Interviewer: How does a nanobody grip a site where charged side chains surround a strand's backbone and a few nonpolar groups? The target is a YCII-related domain-containing protein from Chlorellaceae, possibly just one domain of it.

Target sequence: MQASAASGNTYHVLQYKFVPDMETKRAPVRQAHLDYLKNLADEKKLAMGGALVEPLDSSLLIFRNISKEEVEKIAVEDPYTKGDLVAEWTVRRYMRVVGDAE

Starting nanobody: QVQLVESGGGLVQAGGSLRLSCAASGYAELFRYLGWFRQAPGKEREGVAAMRSKDGSTLYADSVKGRFTISRDKGKNTVYLQMDSLKPEDTATYYCAALGGILSRRTAQHWGQGTQVTVSS

Designer: The nanobody lays CDR1 against a helical stretch and CDR3 along that strand, while CDR2 reaches a loop. All structures and outcomes here are computed, and none has been measured. Numbering runs sequentially along each chain, without an antibody scheme.

Interviewer: What does the first step, G101V in CDR3, do?

Designer: It comes out far behind in the prediction. Gly101 only grazes target Ala87 and Glu88, and with valine the nanobody cannot be placed reliably. The loop may need glycine's small size or backbone freedom.

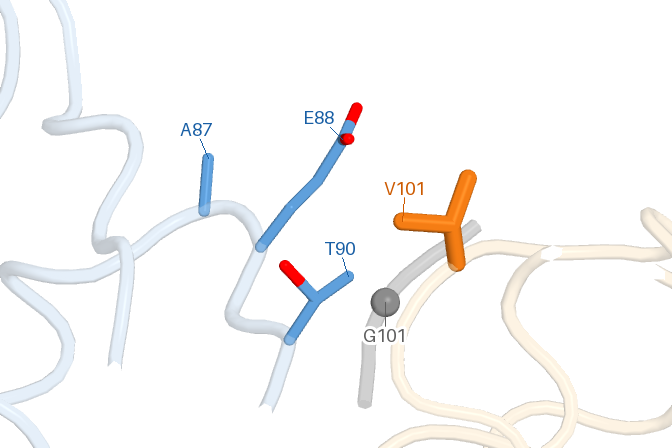
G101V near target Ala87, Glu88 and Thr90, with the old side chain gray, the new one orange and target residues blue. Dashes in these pictures mark polar contacts in a single prediction; the text follows the consensus of the predictions, so the two can differ.

Interviewer: And R32M, in CDR1?

Designer: This is predicted to improve binding greatly, and it enters the parent sequence. Arg32 hydrogen-bonds to the backbone of target Val86 and Ala87, whereas methionine rests against Ala87. Binder Lys54 also gains packing against target Asp84. Nonpolar contact may suit this spot better than a charge that must shed water.

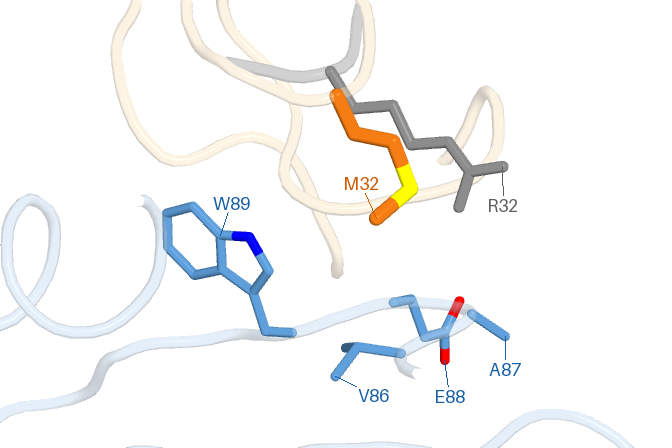
R32M beside target Val86, Ala87, Glu88 and Trp89.

Interviewer: What about S53T, in CDR2?

Designer: The prediction is about level, so serine stays. Neither residue keeps contact with the target. Binder Lys54 loses its packing against target Asp84, apparently at little cost.

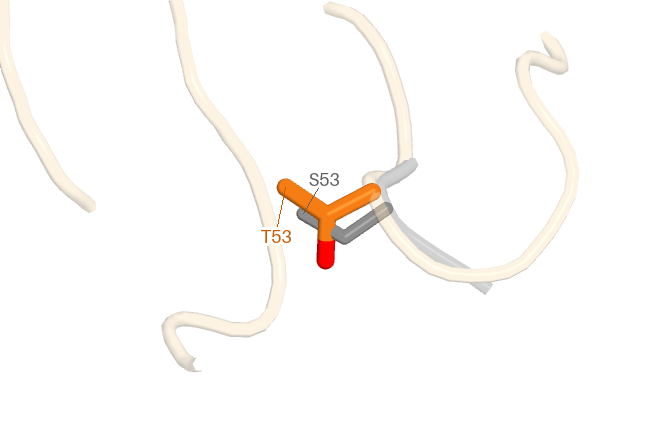
S53T, with no target residue close enough to draw.

Interviewer: How does Y27P fare in CDR1?

Designer: It comes out behind in the prediction. Tyr27 lies against target Glu69, Glu72 and Lys73, hydrogen-bonding to Glu72 and the backbone of Glu69. Proline keeps no lasting contact, probably lacking the reach.

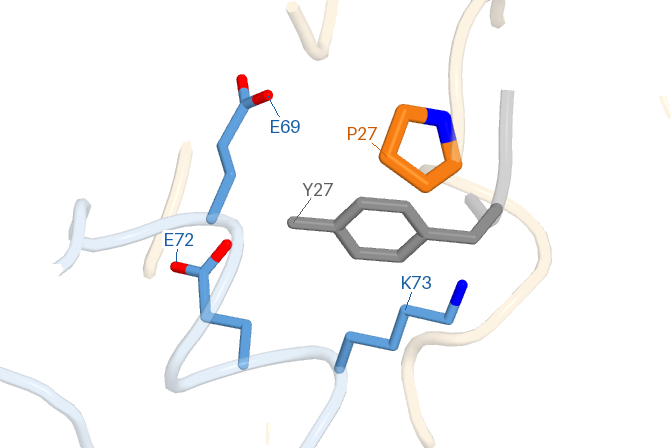
Y27P beside target Glu69, Glu72 and Lys73.

Interviewer: And Y27K?

Designer: Lysine is also predicted to impair binding. A positive charge looks plausible near the target's glutamates, yet it finds no stable partner, and tyrosine's contacts are gone.

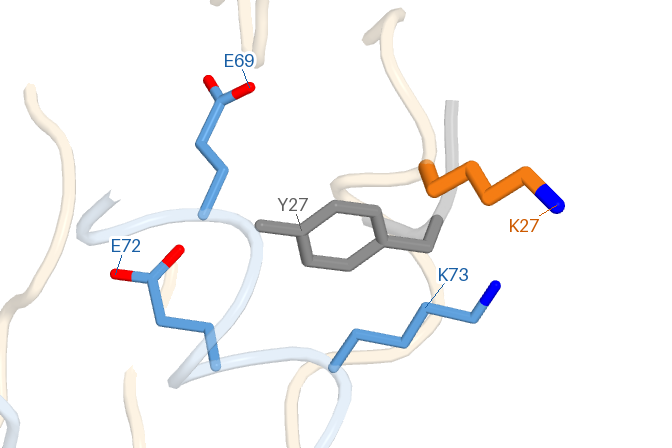
Y27K beside target Glu69, Glu72 and Lys73.

Interviewer: And Y27I?

Designer: Isoleucine comes out ahead in the prediction and joins R32M in the parent sequence. It gives up tyrosine's hydrogen bonds but still leans on target Glu72 and Lys73, while binder Val2 gains a backbone hydrogen bond to target Glu69. Glutamate and lysine have hydrocarbon stems, which may offer a compact nonpolar side chain a good seat.

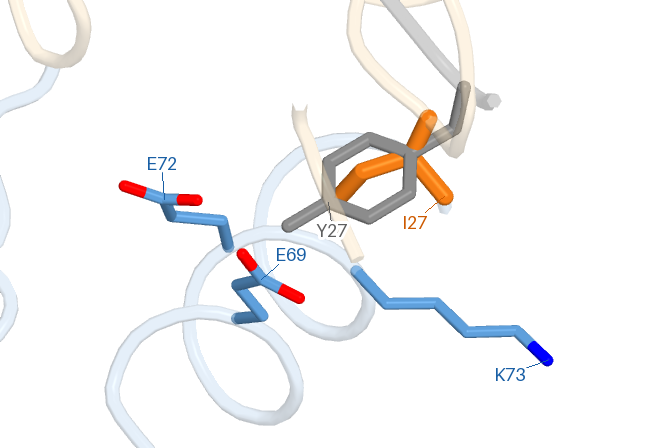
Y27I beside target Glu69, Glu72 and Lys73.

Interviewer: What happens with G100N, in CDR3?

Designer: It is predicted to impair binding severely. Asparagine keeps glycine's backbone-to-backbone hydrogen bond with target Trp89 and adds packing there. However, binder Gln109 loses its backbone hydrogen bond to target Lys68 and its packing on Trp89 and Thr90. The added side chain seems to displace a useful neighbor.

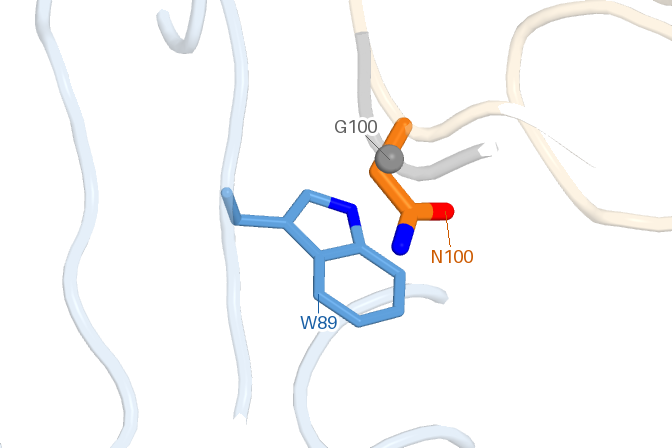
G100N beside target Trp89.

Interviewer: What does K54E do in CDR2?

Designer: The charge reversal comes out behind in the prediction. Lys54 forms a salt bridge with target Asp84 and hydrogen-bonds to the backbone of target Lys82. Glutamate instead puts a negative charge near that aspartate, which probably repels it.

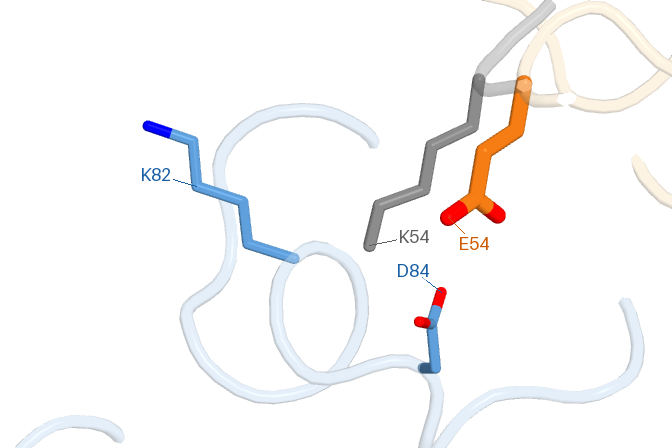
K54E near target Lys82 and Asp84.

Interviewer: How about L30I, in CDR1?

Designer: This step is predicted to impair binding. Both isomers touch target Val76, but with isoleucine, binder Gln1 and Val2 lose their backbone hydrogen bonds to target Glu69. Branching closer to the backbone may shift the loop and the nearby N-terminus.

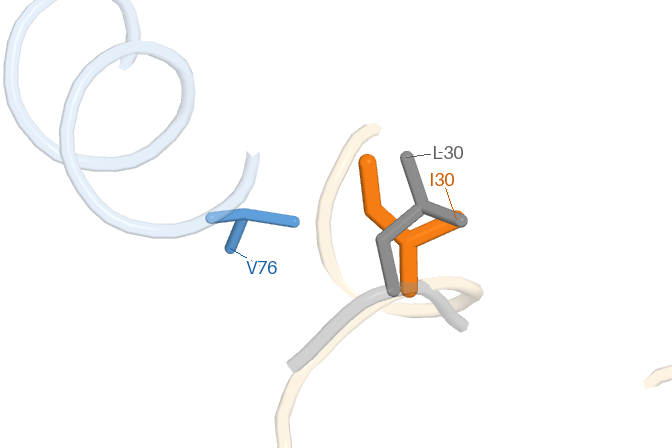
L30I beside target Val76.

Interviewer: What about G100D?

Designer: It falls far behind the parent sequence in the prediction. Where glycine pairs with the backbone of target Trp89, aspartate leaves no dependable binding arrangement. Both bulk and charge could contribute.

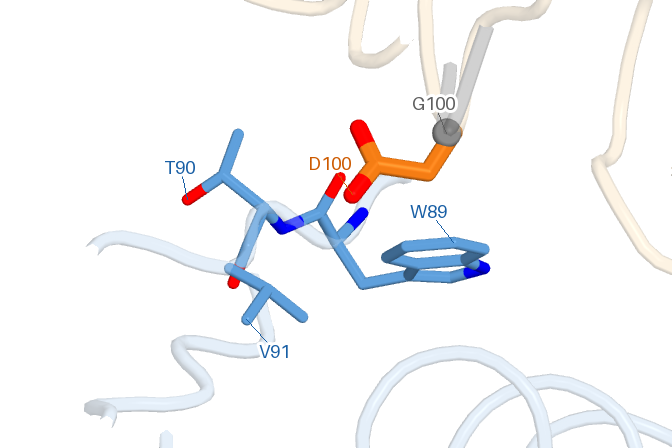
G100D, laid onto the earlier design's pose, near target Trp89, Thr90 and Val91.

Interviewer: And R106Y, in CDR3?

Designer: Tyrosine is predicted to impair binding. It trades arginine's salt bridge with target Glu88 for a glancing contact with target Thr90. Binder Thr107 also leaves Glu88, and binder Gln1 loses its hydrogen bond to target Glu69. The charge pair probably helps seat the loop.

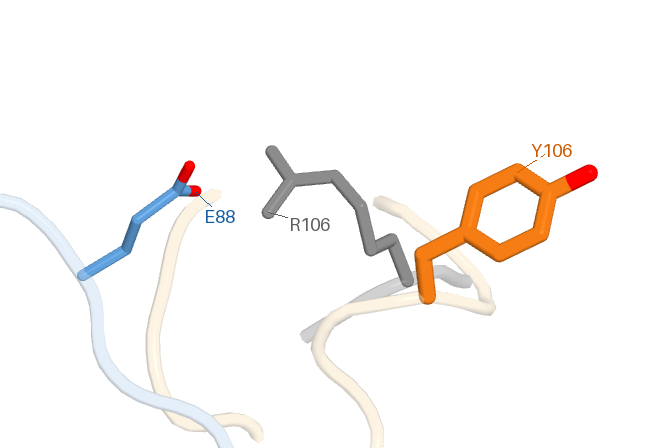
R106Y near target Glu88.

Interviewer: What does G100H give?

Designer: A design that comes out far behind in the prediction. No trustworthy placement emerges, so contacts cannot show why, though a ring may not fit where glycine meets target Trp89.

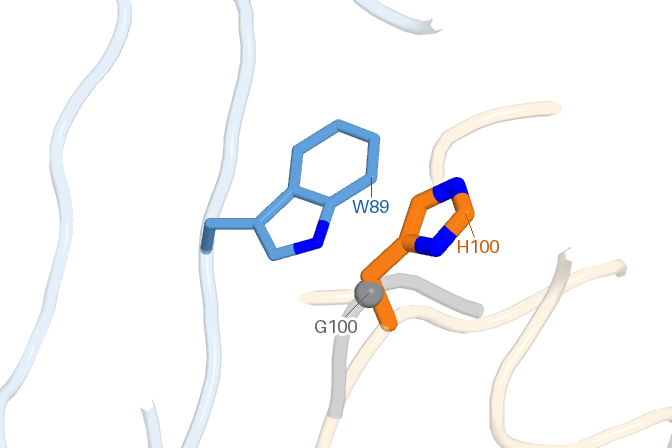
G100H beside target Trp89.

Interviewer: How does I27Q compare?

Designer: Glutamine comes out behind in the prediction. Isoleucine's packing on target Glu72 and Lys73 dwindles to a brush with Lys73. Binder Leu30 loses target Val76, and the N-terminal hydrogen bonds to target Glu69 disappear. As with lysine, a flexible polar side chain seems to sit poorly here.

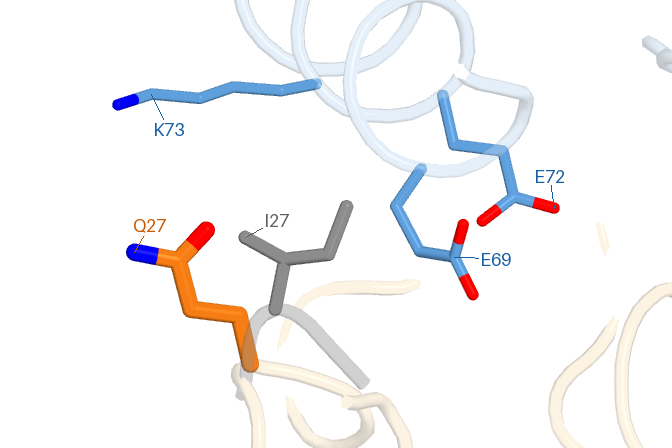
I27Q beside target Glu69, Glu72 and Lys73.

Interviewer: And G100M?

Designer: Methionine is predicted to impair binding sharply. Glycine's backbone pairing with target Trp89 gives way to an uncertain complex. Even a flexible nonpolar side chain is poorly tolerated, which suggests a problem of space or backbone shape.

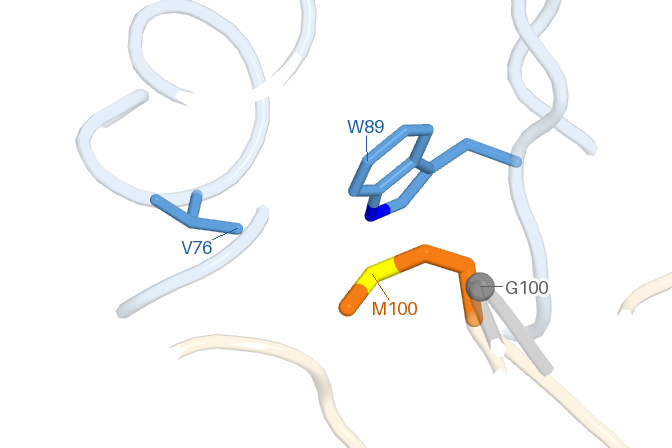
G100M near target Val76 and Trp89.

Interviewer: What about Y33S, in CDR1?

Designer: It is predicted to improve binding, and the parent sequence takes it on. Neither tyrosine nor serine holds a contact with the target, although binder Thr107 gains packing against target Thr90. The effect may be indirect, and the contacts do not establish its cause.

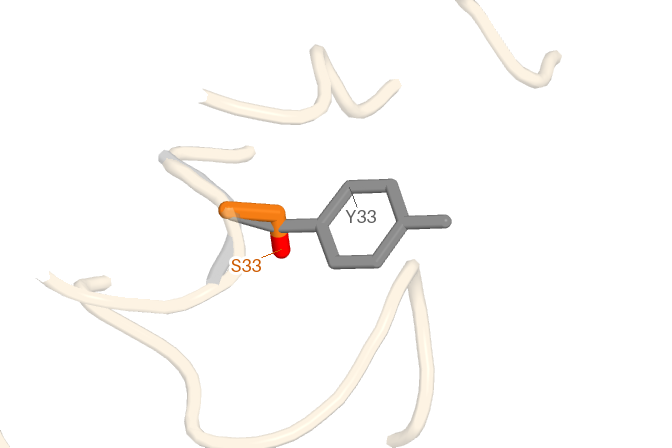
Y33S, with no target residue close enough to draw.

Interviewer: How does G100A do on that parent sequence?

Designer: It comes out far behind in the prediction. Alanine keeps the backbone hydrogen bond to target Trp89 and adds packing there, and binder Met32 gains contact with target Val86, but binder Thr107 loses target Thr90. Even a methyl group appears to disturb the fit, despite the added contacts.

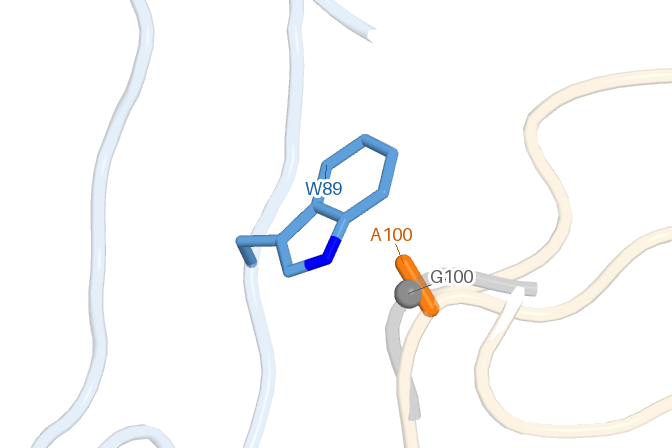
G100A beside target Trp89.

Interviewer: And S104R, in CDR3?

Designer: Predicted binding is essentially unchanged, so serine stays. Ser104 only skims target Glu88, while arginine lies against it and forms a salt bridge, and binder Met32 reaches it too. Binder Arg106 already pairs with that glutamate, so another positive charge may add little.

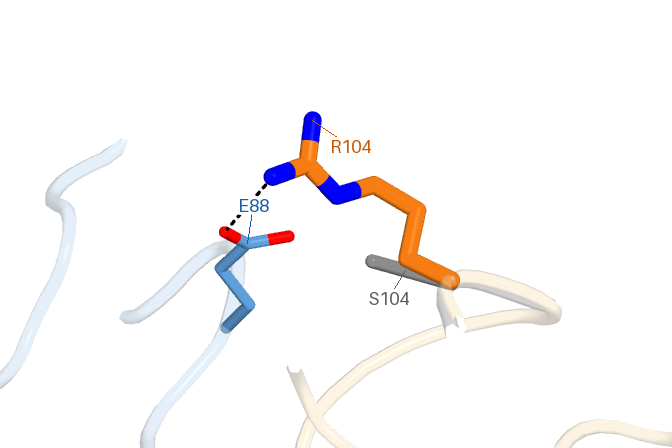
S104R near target Glu88.

Interviewer: What does T107I do in the same loop?

Designer: This mutation is predicted to impair binding greatly. Both residues rest on target Glu88 and Thr90, so the contacts do not explain it. Threonine's smaller size or its hydroxyl may matter in these polar surroundings.

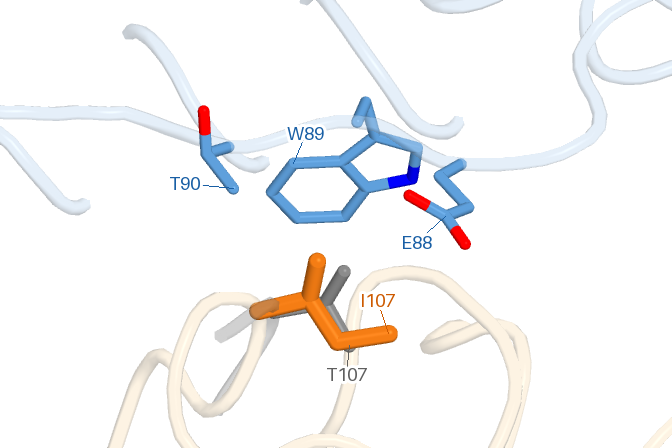
T107I beside target Glu88, Trp89 and Thr90.

Interviewer: Which design is best overall?

Designer: The one carrying Y27I/R32M/Y33S. It comes out far ahead of the start in the prediction, with a confidently modelled interface.

Final nanobody: QVQLVESGGGLVQAGGSLRLSCAASGIAELFMSLGWFRQAPGKEREGVAAMRSKDGSTLYADSVKGRFTISRDKGKNTVYLQMDSLKPEDTATYYCAALGGILSRRTAQHWGQGTQVTVSS

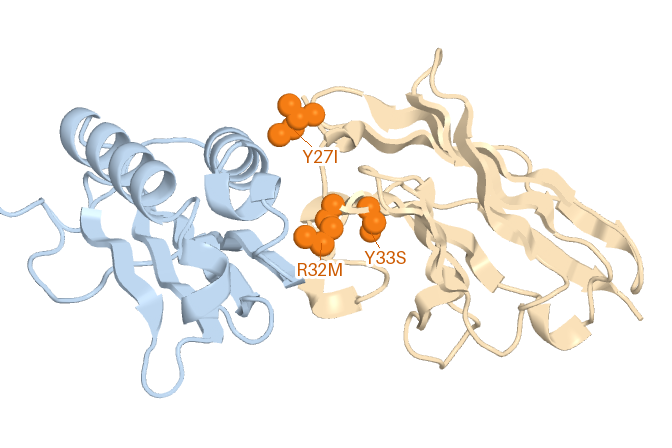
The whole final complex, with the target pale blue, the binder pale orange and the side chains changed by Y27I/R32M/Y33S as orange spheres.

Interviewer: So what does this target want from a binder?

Designer: The predictions favor nonpolar packing from CDR1: Ile27 on target Glu72 and Lys73, Leu30 on target Val76, and Met32 on target Ala87, with serine preferred over tyrosine at binder position 33. They favor positive partners for acidic groups, Lys54 for target Asp84 and Arg106 for target Glu88. Along the strand, they favor glycine at binder positions 100 and 101 and threonine at 107. Binder Phe31, Arg52, Gln109, His110 and the N-terminus also make modelled contacts, though no mutation probes them.

The predictions argue most strongly against any of the tried side chains at binder position 100, valine at 101 and isoleucine at 107. They also disfavor proline or flexible polar residues at 27, isoleucine at 30, arginine at 32, and replacing the positive charges with glutamate at 54 or tyrosine at 106.